A leucine on a loop of the target, a RapZ C-terminal domain-containing protein from Actinomycetes, stands out in a site otherwise rich in arginines. The starting design, a 92-residue minibinder, lays two helices against it. All structures and effects described here are computed, so each outcome reflects a prediction rather than a measurement.

Target sequence: MTTHSSRRQRTPLVRLISFGFLHSAPPAEAHAVFDLREHFHDPHLAPDLRALTSSNPRVREHVLATPGIGALVDAITATALAMASGPARADVVIAIGCAGGRHRAPTVAREVAERLEEVEGVDVQLDPRHITRPVVER

Starting binder: NSLEEEARRLEREEYERELQEMLDNISKALEADLRRAESESQIESARRRASGDKEDLIDELKFMGFTMVDEEEVRRLAERYIREAYEKVIGQ

Predicted complex (target, then binder):
Amino acid sequence: MTTHSSRRQRTPLVRLISFGFLHSAPPAEAHAVFDLREHFHDPHLAPDLRALTSSNPRVREHVLATPGIGALVDAITATALAMASGPARADVVIAIGCAGGRHRAPTVAREVAERLEEVEGVDVQLDPRHITRPVVER
Amino acid sequence: NSLEEEARRLEREEYERELQEMLDNISKALEADLRRAESESQIESARRRASGDKEDLIDELKFMGFTMVDEEEVRRLAERYIREAYEKVIGQ
Repeated sequence: MTTHSSRRQRTPLVRLISFGFLHSAPPAEAHAVFDLREHFHDPHLAPDLRALTSSNPRVREHVLATPGIGALVDAITATALAMASGPARADVVIAIGCAGGRHRAPTVAREVAERLEEVEGVDVQLDPRHITRPVVER
Repeated sequence: NSLEEEARRLEREEYERELQEMLDNISKALEADLRRAESESQIESARRRASGDKEDLIDELKFMGFTMVDEEEVRRLAERYIREAYEKVIGQ
């Protein structure tokens, strides 16, 4: 059984875009951009992890162990919810970027999406650009 | 044989195009950051981000599958692009 008001309210969509600065500028439609390059670069990333992407759990575990990343995930989640709670009930676009778009940014975006999926009153869409090897063609 | 020669030529053309595109992206991102900067601290941050992109560029080219990456040359090119972007916005 559903209430009248619940069925008719528009649910804001939070769209999380991950990207690589080497491949594009931040998406112009983003209401907030989180640049991970300066504070979260890991110069000690193992070579076998460099060849993988955030689709691999070892990469995600490594990224999430980085000091400050957990707090950043919390902050991005709170930002998304604050914007979505506004009186307009408008959709929210958040972009998260690192250099290549394969490790840090898509891991953070994935974690934020998982937290938002547990929240009533918002819908979530994850758009992980640049995480795979590009199709070789011109 | 000529099939192998054509394949190497096509890979070189794609490599040069992708390298140029990523170098341009480093330059554009740095220029945008420098134009927004309101302090020496923000200028220094912009340069650190560009330097990090320079270091990741080689790995990104290799991830994309190119076998002809000359790391010293790529690093020199990136350093030149960064310097020229800095001078274009800040130095005159």

Initially, binder M22, N25 and I26 on helix 1 gather around that leucine, target L22. Along helix 2, binder S45, R48 and R49 meet the acidic patch of target D35 and E38, while binder D53, D56, D59 and E60 pair with target R37, R104, R50 and R102, respectively. Each step makes replacements in the baseline, the best binder so far, and only improvements are carried forward.

In step 1, the D56L variant loses to the baseline on predicted affinity. On helix 2, the leucine still rests against target A99 but cannot make the aspartate's salt bridge to target R104. Removing an acid from these basic surroundings probably accounts for the loss.

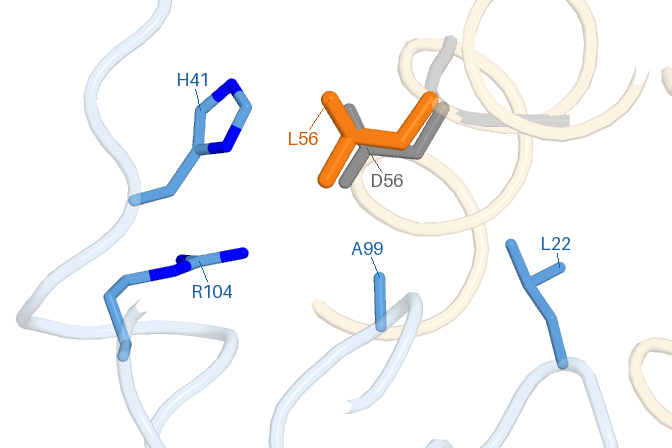
Close-up of D56L, with the old side chain in gray, the new one in orange, and target L22, H41, A99 and R104 in blue. The close-ups each come from a single predicted structure, whose polar contacts are dashed; some don't hold up in repeat predictions, and the text doesn't count them.

Step 2, D59E on helix 2, pushes modelled binding neither up nor down. The longer acid stays against target R50 but no longer forms the salt bridge, suggesting that this pairing contributes little. D59 stays.

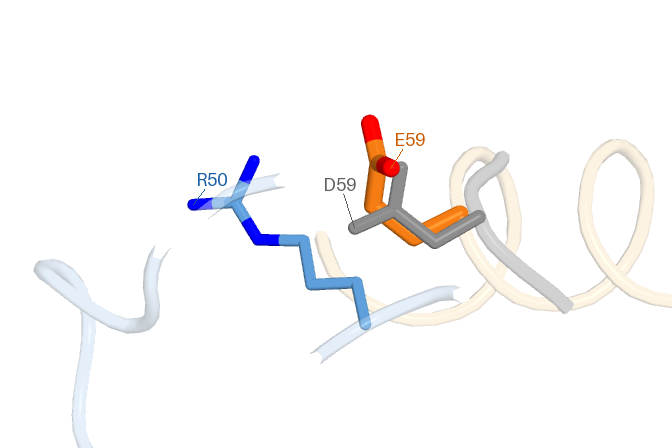
D59E beside target R50.

The computed binding call for step 3, N25Q with D33I on helix 1, is a large loss. Glutamine lies along target L22, H23 and S24 but lacks the asparagine's hydrogen bond to the L22 backbone, and isoleucine gives up a glancing contact with target R37. Binder S45 and R49 also disengage from target E38, although binder E21 gains a salt bridge to target R133. The lost polar contacts may be responsible, but neither replacement can be singled out.

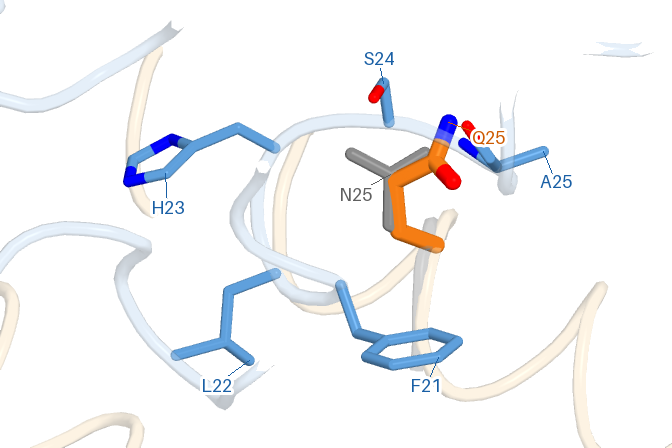
N25Q along the target segment from F21 to A25.

Step 4 combines D56E with F66H, and its predicted binding is judged better than the baseline's. Glutamate keeps the contacts with target A99 and R104, and nearby binder E60 now touches target G100. Binder position 66, in a loop, has no stable target contact as either residue. The acid's extra reach may help seat helix 2, though this step does not isolate it. Both replacements enter the baseline.

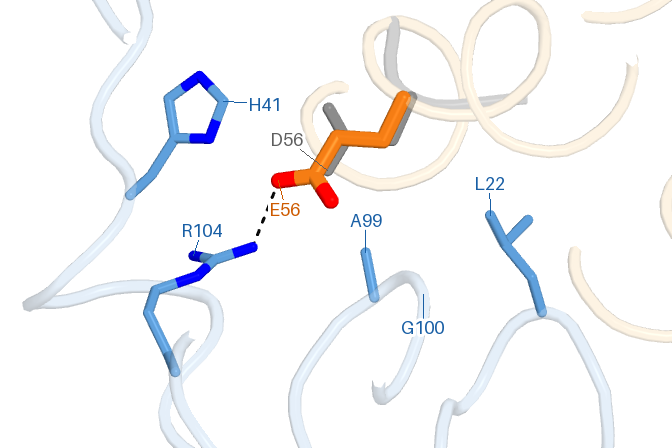
D56E among target L22, H41, A99, G100 and R104.

Once E56Q and E60Q are made in step 5, the binder is expected to grip the target far more loosely. The amides keep the size of these helix 2 acids, but the salt bridges to target R104 and R102 disappear. Binder Q60 hydrogen-bonds to target H23 and R102, so polarity alone seems a poor substitute for negative charge here. Both glutamates stay.

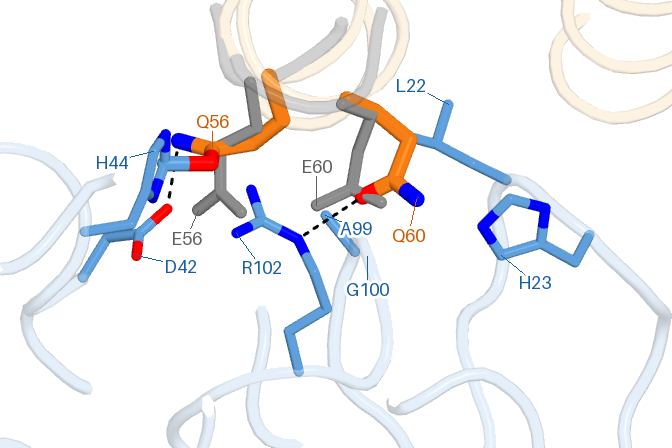
E56Q and E60Q with target residues including H23, A99, G100 and R102.

In step 6, the D33E variant ties with the baseline on predicted affinity. The longer side chain reaches from helix 1 to form a salt bridge with target R37, which aspartate only grazes, but also approaches the acidic target D35. Attraction and repulsion may cancel, and the replacement is dropped.

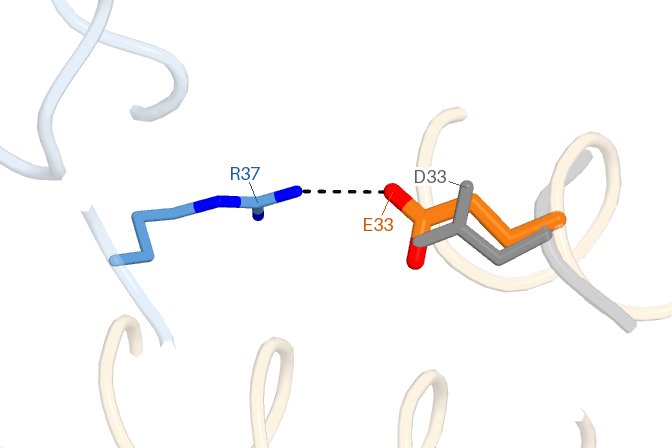
D33E beside target R37.

Step 7, E56V with F63N on helix 2, pushes modelled binding downward. Valine touches target L22 and A99 but forfeits the salt bridge to R104. Asparagine trades the ring's packing against target T53 and R133 for a hydrogen bond to the R50 backbone, while still touching R102. Lost charge, lost aromatic surface or both could explain the decline.

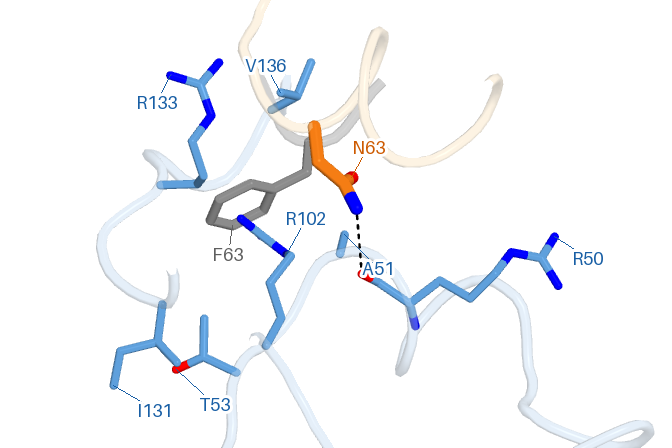
F63N with target residues including R50, T53, R102 and R133.

For step 8, S45N with E56D on helix 2, the computed call is a large loss. Asparagine drops the serine's hydrogen bond to target E38, and the shortened acid keeps target A99 but misses R104. Binder E60 also loses its packing on target G100 and R102. Aspartate does reach R104 in the starting design, so length alone is an incomplete explanation. The baseline stands.

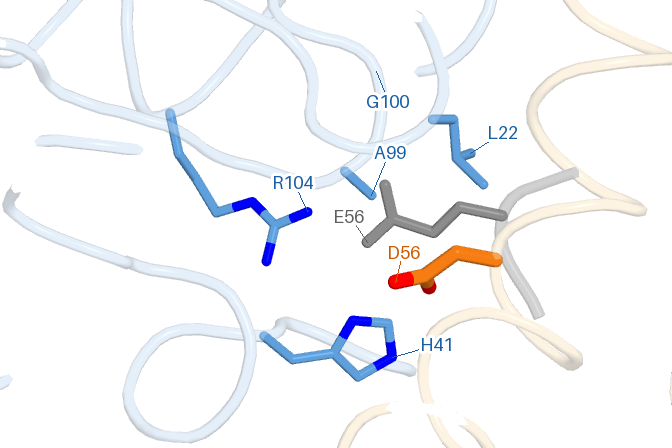
E56D among target L22, H41, A99, G100 and R104.

Step 9 introduces G52I, and its binding is predicted to be better than the baseline's. Glycine makes no lasting target contact from this point on helix 2, whereas isoleucine lies against target R37 and H41. It probably fills empty space, and removing a glycine may also steady the helix. The gain comes even though binder E56 loses its salt bridge to target R104, so that particular pair appears dispensable. I52 is carried forward.

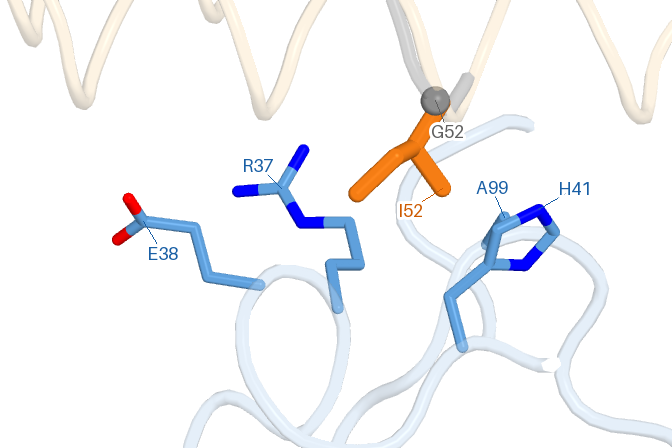
G52I with target R37, E38, H41 and A99.

With D53W in step 10, the binder is expected to hold the target far more loosely. Tryptophan leans on target R37 but loses the aspartate's salt bridge to it and the contact with target L22. Binder I52, D59 and F63 also lose packing, although the bridge from binder E56 to target R104 returns. The bulky ring plausibly shifts helix 2, and it is discarded.

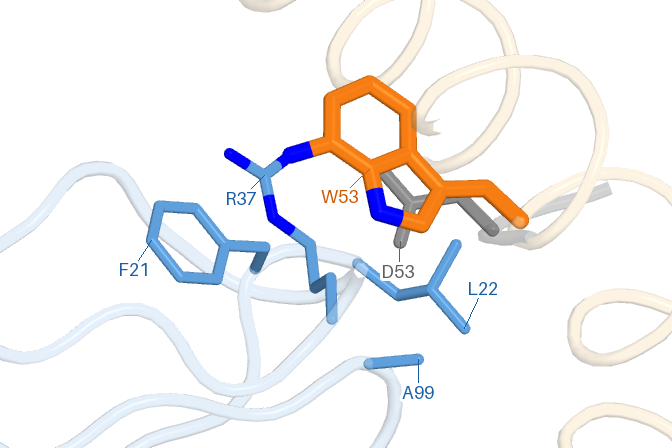
D53W with target F21, L22, R37 and A99.

In step 11, the variant carrying I26L and I52V ties on predicted affinity. Leucine on helix 1 keeps the contact with target L22, and valine on helix 2 keeps those with target R37 and H41. Binder E56 regains its bridge to target R104 without net benefit. Both positions seem to tolerate similar aliphatic side chains, and the isoleucines stay.

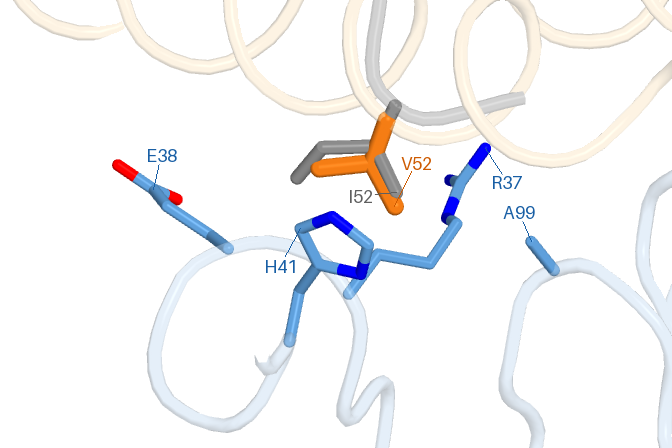
I52V with target R37, E38, H41 and A99.

Step 12, R49K with D53L on helix 2, pushes modelled binding upward. Lysine keeps the salt bridge to target D35, loses the one to E38 and adds a backbone hydrogen bond with R37. Leucine gives up the aspartate's pairing with target R37 and nestles among target F21, L22, R37 and A99, while binder D33 takes over the salt bridge. A largely nonpolar pocket apparently gains a suitably sized occupant while the arginine keeps a partner. The credit cannot be divided, and both replacements join the baseline.

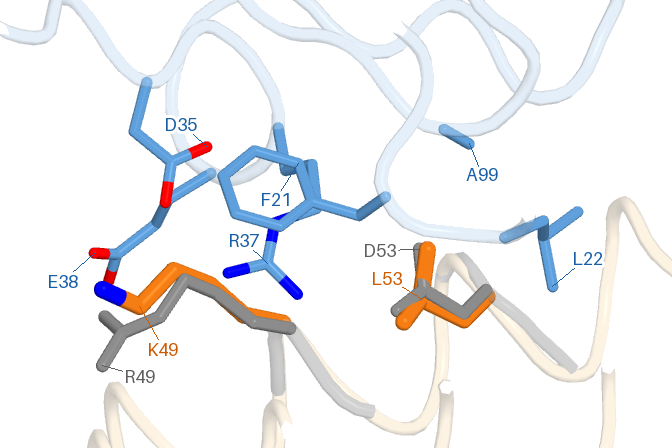
R49K and D53L among target F21, L22, D35, R37, E38 and A99.

The computed call for step 13, E60K with F63Y on helix 2, is a large loss. Lysine keeps a hydrogen bond to target H23 but puts positive charge beside target R102, where glutamate forms a salt bridge. Tyrosine only brushes target A51, abandoning the phenylalanine's place among T53, R102, T132 and R133. Charge repulsion and a poorly accommodated hydroxyl are both plausible causes, and neither replacement is kept.

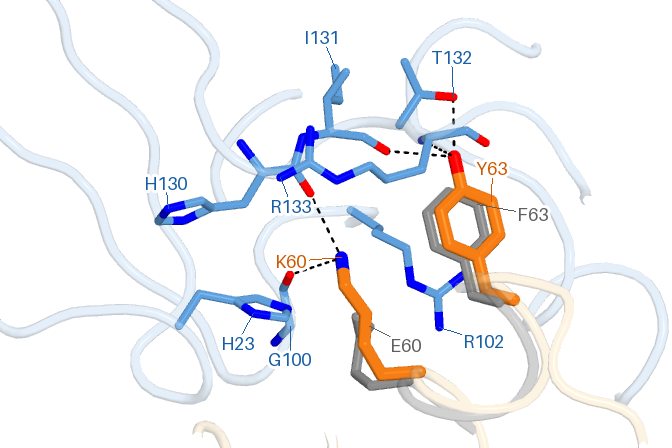
E60K and F63Y with target residues including H23, R102, T132 and R133.

Step 14 makes I52T on helix 2, and its predicted binding is judged equivalent. Threonine preserves the contacts with target R37 and H41, although binder K49 loses its backbone hydrogen bond with R37. A smaller, more polar branched side chain appears sufficient, but I52 remains.

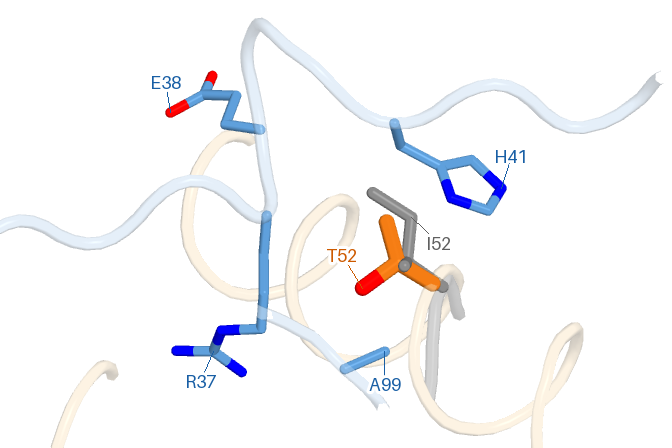
I52T with target R37, E38, H41 and A99.

After R48K in step 15, the binder is expected to grip about as tightly as the baseline does. On helix 2, the arginine's salt bridge to target E38 gives way to simple packing, which suggests that the bridge adds little. R48 is retained.

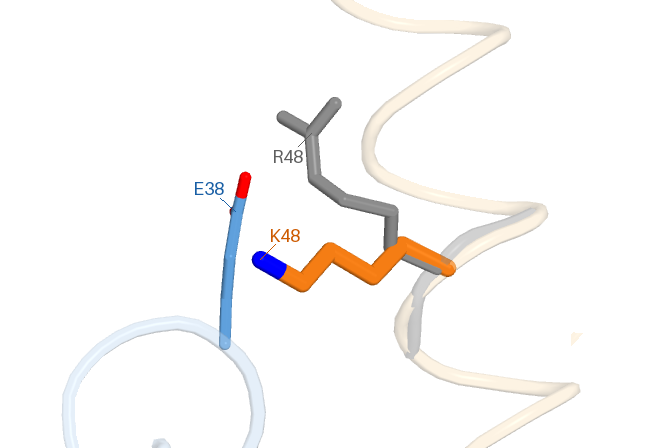
R48K beside target E38.

In step 16, the L10Q variant matches the baseline on predicted affinity. Neither side chain engages the target consistently from this part of helix 1, in keeping with the neutral result, and L10 stays.

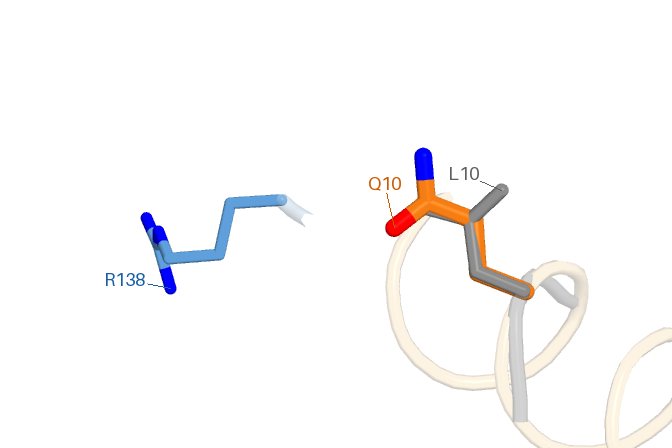
L10Q shown with target R138.

The best design overall comes from step 12 and carries R49K, G52I, D53L, D56E and F66H. It is predicted to bind far better than the starting design, and its interface is modelled with confidence.

Final binder: NSLEEEARRLEREEYERELQEMLDNISKALEADLRRAESESQIESARRKASILKEELIDELKFMGHTMVDEEEVRRLAERYIREAYEKVIGQ

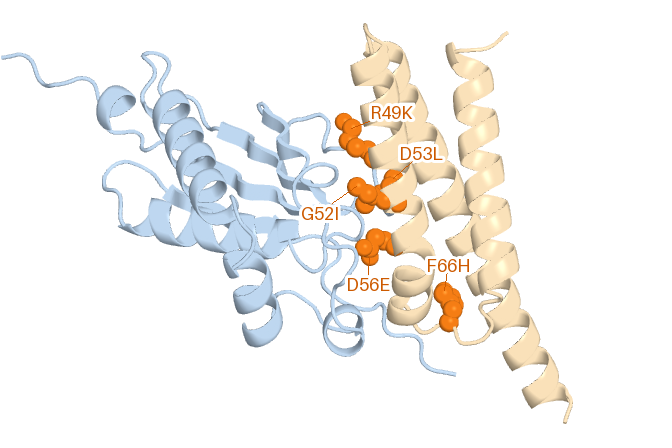
The final complex, with the target in pale blue, the binder in pale orange and the side chains that differ from the start as orange spheres.

The predictions favor a binder whose helix 2 sets a compact nonpolar patch beside a run of acids. Position 52 does better with a side chain against target R37 and H41 than with glycine, and isoleucine, valine and threonine all appear to serve. Leucine at 53, tested together with lysine at 49, suits the pocket formed by target F21, L22, R37 and A99. Glutamate is favored at 56, finally lying against target H41 and A99, and at 60, facing target H23 and R102. Phenylalanine at 63 covers the surface around target T53, R102 and R133. The hydrogen bonds from binder N25 to the target L22 backbone and from binder S45 to target E38 also appear worth preserving, although the evidence for them, as for 60 and 63, comes from paired replacements.

Binder positions 10, 26, 48 and 59 tolerate the replacements tried, and 33 accepts either acid. The predictions disfavor tryptophan at 53, uncharged residues at 56, and combinations that neutralize or reverse the charge at 60 or displace the ring at 63.